Interviewer: What holds the starting design against its target, a GntR family transcriptional regulator from Actinomycetes?

Target sequence: MRVLDALSEDIREGRIGAGERIPSEAELCARFKVARETARRAVRELRERGVVYTEWGKGTFVRSAESNQGDA

Starting minibinder: SNLSREEQIEIVARLLIEIYKNSGRKKLSAKELREKAYKFAEDALKYFDVEELIDDVEEDPEQTSRQAVEALENQ

Designer: The binder's four helices gather around a target loop, with binder Leu16, Phe40, Leu53, Val57, Thr64 and Ala68 against its Trp56. Binder Gln67 hydrogen-bonds to the target backbone, while acidic residues on helix 3 pair with target Arg36, Arg40, Arg44 and Arg47. All structures and outcomes here are computed, and would need confirming by experiment.

Interviewer: What does Asp56Asn do in binder helix 3?

Designer: Predicted binding is essentially unchanged. Aspartate pairs with target Arg40 and touches Trp56, whereas neutral asparagine only grazes the target. Neighbouring salt bridges rearrange, and this one seems dispensable.

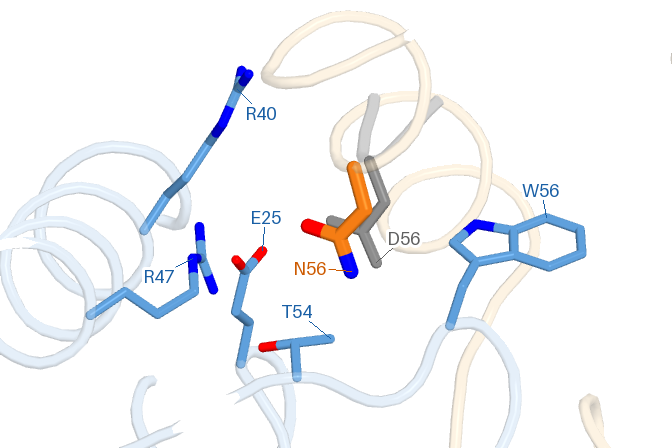
Asp56Asn near target Arg40 and Trp56, with the old side chain gray, the new one orange and target residues blue. The close-ups each come from a single predicted structure, whose polar contacts are dashed; the text goes by what most predictions agree on, which may be fewer bonds.

Interviewer: And Val12Phe in helix 1 with Glu70Met in helix 4?

Designer: The pair comes out behind in the prediction. Phenylalanine reaches target Trp56, which valine hardly does, but binder Phe40 loses its contact there, suggesting crowding. Position 70 has no steady contact either way. Neither mutation can be blamed alone.

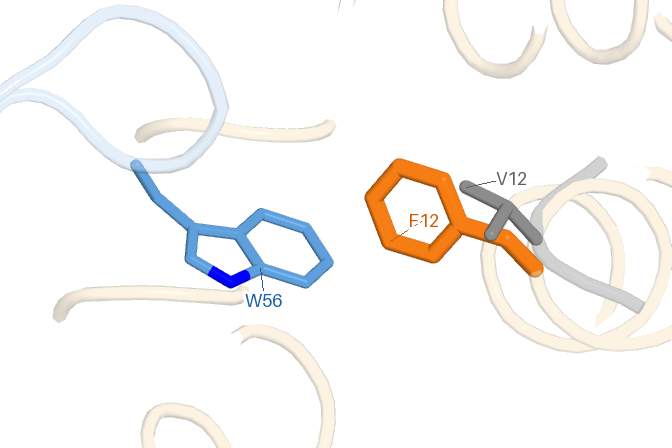
Val12Phe beside target Trp56.

Interviewer: What about Asp60Tyr, in the loop after helix 3?

Designer: Computed binding goes up, and this variant becomes the current lead. Aspartate has no lasting contact, but tyrosine lies against target Arg47; aromatic rings suit arginine's flat, charged end. Binder Gln63 also gains a hydrogen bond to Arg47, and Asp55 a backbone hydrogen bond with target Arg40.

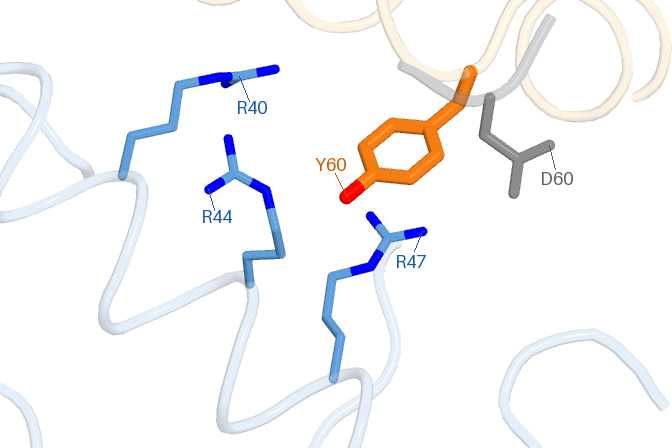
Asp60Tyr with target Arg40, Arg44 and Arg47.

Interviewer: How does Phe48Gln fare, just after helix 2?

Designer: It is predicted to boost binding greatly, and is carried forward. Phenylalanine rests on target Ser24, Gly57, Lys58 and Gly59. Glutamine stays against Gly59 and hydrogen-bonds to the Gly57 backbone. Glycine leaves backbone accessible, which probably favors an amide over a ring. Binder Tyr47 now meets target Lys58, and binder Glu51 pairs with target Arg36.

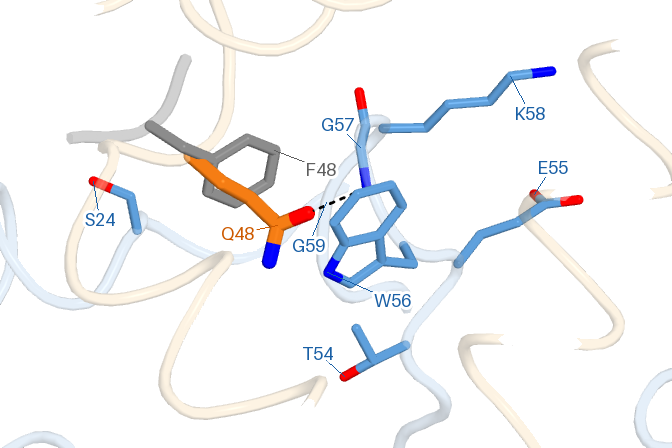
Phe48Gln beside target Gly57, Lys58 and Gly59.

Interviewer: And Leu53Gln, in helix 3?

Designer: Predicted binding is reduced. Both residues touch target Trp56 and make a backbone hydrogen bond with it, and binder Ile19 even gains contact, so the contacts don't explain the drop. A polar amide may suit this hydrophobic cluster less well.

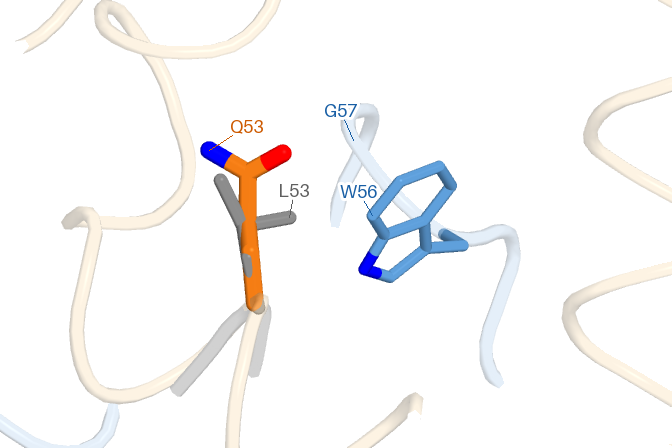
Leu53Gln next to target Trp56 and Gly57.

Interviewer: Does the charge reversal Arg25Asp, in a binder loop, matter?

Designer: The prediction is level with the current lead. Neither residue holds a contact with the target. Binder Asp56 loses a salt bridge to target Arg47, at no evident cost.

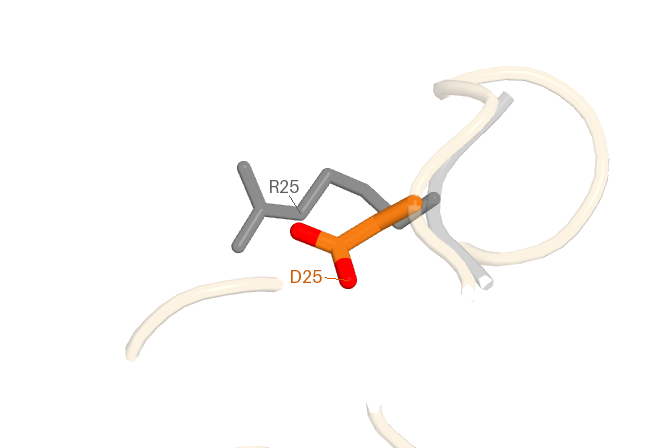
Arg25Asp, with no target residue near enough to draw.

Interviewer: What happens with Asp55Ser and Asp56Leu together, in helix 3?

Designer: Predicted binding is improved, and both join the current lead. Serine still touches target Arg40, without the backbone hydrogen bond. Leucine gives up salt bridges to target Arg40 and Arg47, but escapes the like charge of Glu25 and settles against Thr54 and Trp56. Binder Glu51 picks up Arg40, and Gln48 bonds to the target's Lys58 backbone. Hydrophobic contact may be worth more than charge here, though the credit belongs to the pair.

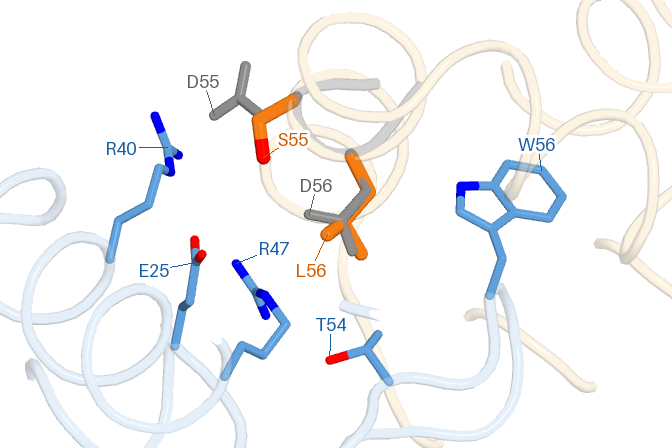
Asp55Ser and Asp56Leu among target Glu25, Arg40, Arg47, Thr54 and Trp56.

Interviewer: What about Tyr47Pro, at the end of helix 2?

Designer: Computed binding goes down sharply. Tyrosine lies against target Arg21 and Lys58; proline keeps only Lys58. Binder Gln48 and Leu53 also lose hydrogen bonds to the target loop. Losing the ring may loosen this region, and proline could distort the helix too.

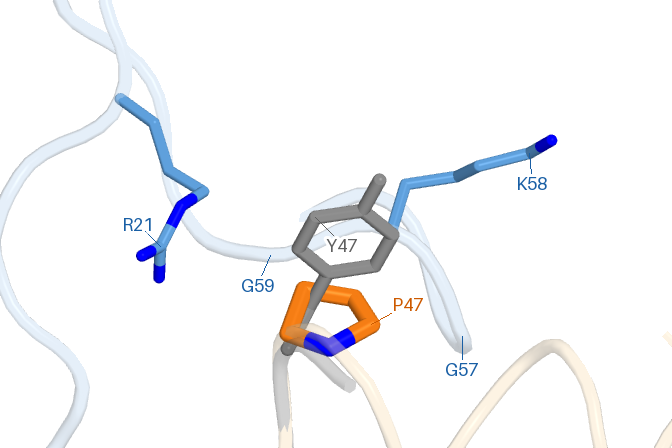
Tyr47Pro near target Arg21 and Lys58.

Interviewer: And Gln67Trp, in helix 4?

Designer: It scores below the current lead. Tryptophan touches target Trp56 and Lys58, but forfeits glutamine's hydrogen bonds to the backbone of Thr54 and Trp56. Binder Ala68 loses its contact too. Bulk apparently cannot replace a well-placed amide.

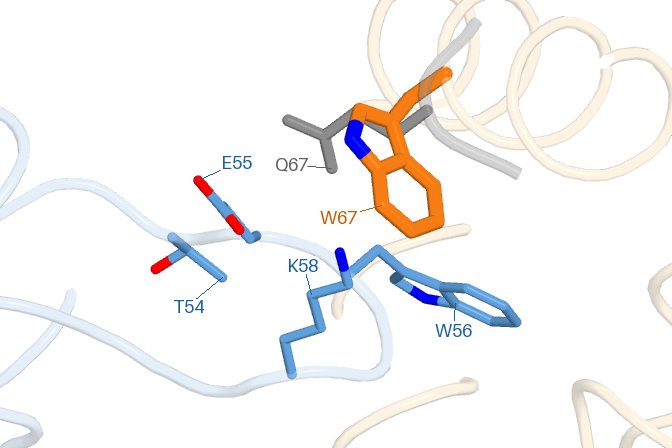
Gln67Trp with target Thr54, Trp56 and Lys58.

Interviewer: How about Gln63Arg, in the same helix?

Designer: There is no real change in predicted binding. Glutamine only brushes target Thr54, and arginine reaches Ala72 at the target's chain end, which seems to add little.

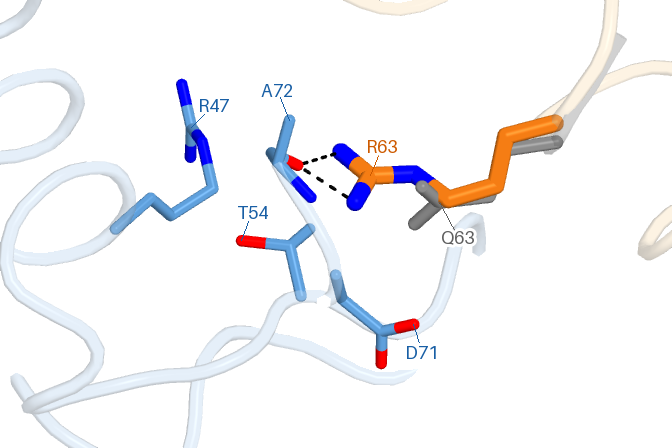
Gln63Arg near target Thr54 and Ala72.

Interviewer: What comes of Tyr47Asn with Leu56Pro, in helices 2 and 3?

Designer: This variant comes out far behind in the prediction. Asparagine keeps target Arg21 but loses Lys58, proline keeps target Trp56 but loses Thr54, and binder Gln48 lets go of target Gly57. The missing ring, a proline within a helix, or both could be responsible.

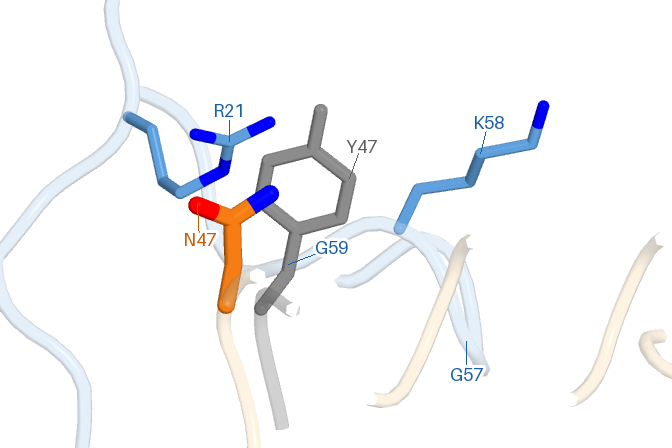
Tyr47Asn near target Arg21, Gly57 and Lys58.

Interviewer: And Tyr60Met, in the loop after helix 3?

Designer: Computed binding holds about steady, so tyrosine stays. Methionine still lies along target Arg47, without tyrosine's hydrogen bond, while binder Glu59 gains a salt bridge to that arginine. Covering Arg47 seems to matter more than having a ring.

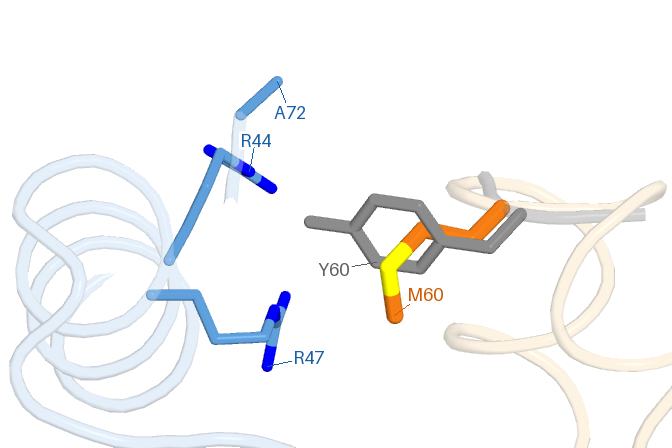
Tyr60Met beside target Arg44 and Arg47.

Interviewer: What about Glu51Gly in helix 3 with Tyr60Asn?

Designer: Together they are predicted to diminish binding. Glycine abandons the salt bridges to target Arg36 and Arg40, and the short asparagine has no steady hold on Arg47. Binder Glu59 pairs with Arg47, evidently without compensating. Either loss could account for the result.

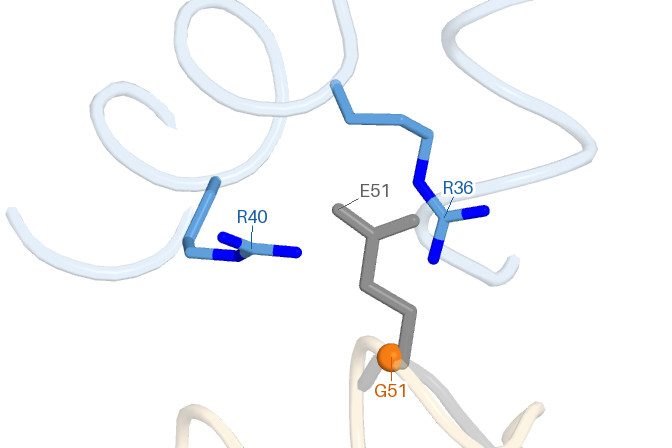
Glu51Gly facing target Arg36 and Arg40.

Interviewer: Does Arg66Lys, in helix 4, make a difference?

Designer: Predicted binding is about the same. The positive charge is preserved, and neither side chain steadily engages the target.

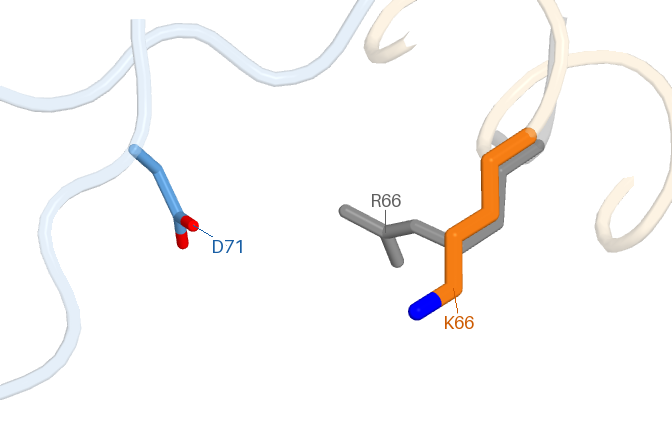
Arg66Lys near target Asp71.

Interviewer: How does Leu56Trp fare in helix 3?

Designer: It scores far below the current lead. The binder's new tryptophan keeps leucine's contacts with target Thr54 and Trp56 and adds Arg47, while binder Glu59 stops resting against target Arg44. That hardly explains so large a fall, though the ring may be too bulky for the space.

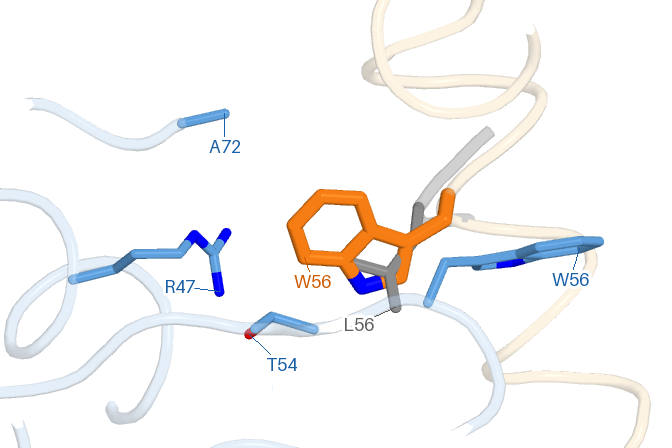
Binder Leu56Trp among target Arg47, Thr54 and Trp56.

Interviewer: And Leu16Val, in helix 1?

Designer: Computed binding hardly moves. Valine touches target Trp56 as leucine does, and binder Ile19 joins in, so a smaller hydrophobic residue appears sufficient.

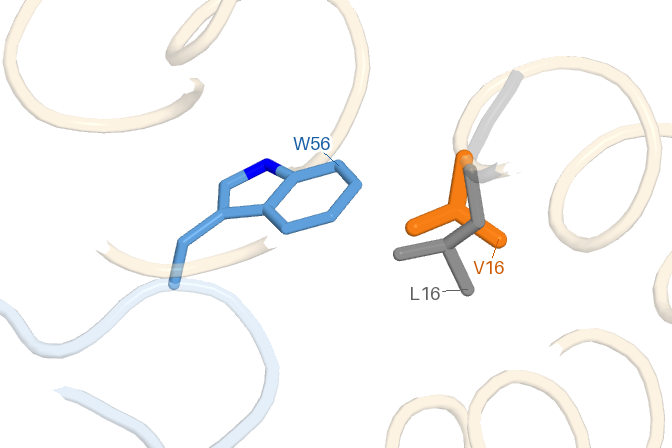
Leu16Val beside target Trp56.

Interviewer: What about Leu16Lys with Tyr47Ser, in helices 1 and 2?

Designer: Predicted binding is greatly reduced. The variant cannot be placed reliably on the target, so its contacts are unknown. It puts a charge where leucine meets target Trp56 and removes the ring from target Arg21 and Lys58. Either could be disruptive.

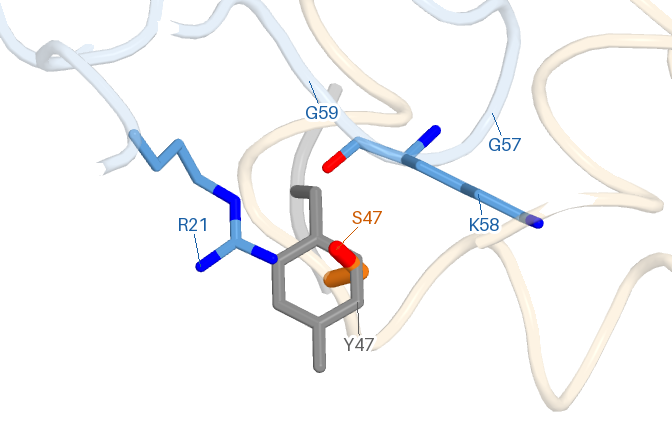
Tyr47Ser near target Arg21 and Lys58, with the variant overlaid on the current lead's pose.

Interviewer: And Glu52Leu, in helix 3?

Designer: Computed binding goes down steeply. Glutamate sits near the like charge of target Glu25, but also hydrogen-bonds to its backbone. Leucine keeps the contact and loses that bond, while binder Glu51 and Ser55 lose their hold on target Arg40. The hydrogen bond may position the helix, outweighing any repulsion.

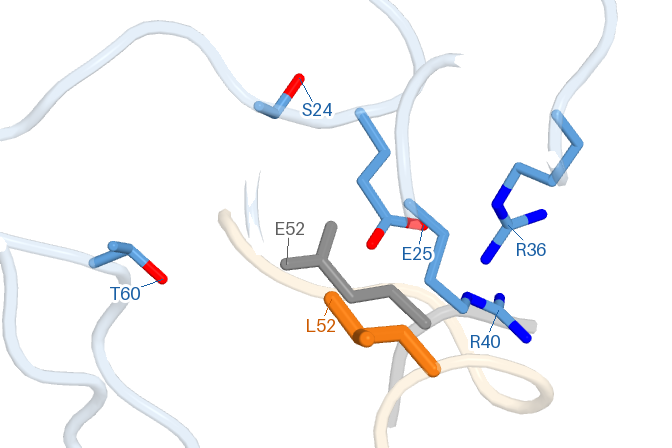
Glu52Leu with target Glu25, Arg36 and Arg40.

Interviewer: Which design comes out best overall?

Designer: The one carrying Phe48Gln, Asp55Ser, Asp56Leu and Asp60Tyr. It comes out far ahead of the start in the prediction, with a confidently modelled interface.

Final sequence: SNLSREEQIEIVARLLIEIYKNSGRKKLSAKELREKAYKFAEDALKYQDVEELISLVEEYPEQTSRQAVEALENQ

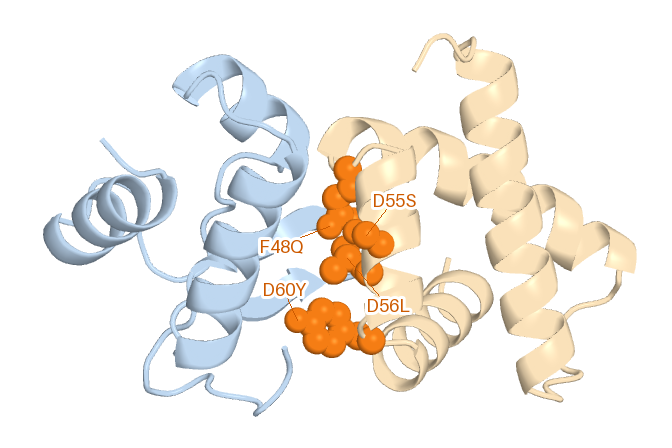
The final complex, with the target pale blue, the binder pale orange and side chains that differ from the start as orange spheres.

Interviewer: What does this target want from a binder?

Designer: The predictions favor a snug, largely hydrophobic cradle for target Trp56, built from binder Leu15, Leu16, Phe40, Leu53, Leu56, Val57, Thr64 and Ala68. They favor hydrogen-bonding side chains facing the target's exposed backbone: binder Gln48 at Gly57 and Lys58, Gln67 at Thr54 and Trp56, and Glu52 at Glu25.

For the target's basic residues, they favor tyrosine at binder position 47 against Arg21 and Lys58, and tyrosine or methionine at 60 against Arg47. Binder Asp49, Glu51 and Glu59 supply acidic partners for Arg36, Arg40 and Arg44. Binder positions 25, 63 and 66 tolerate the substitutions tried.

The predictions argue against a polar residue at binder position 53, tryptophan at 56 or 67, and trading backbone hydrogen bonds for hydrophobic contact. Every variant that replaces Tyr47 or introduces a helical proline also falls far behind, though those effects are not separated.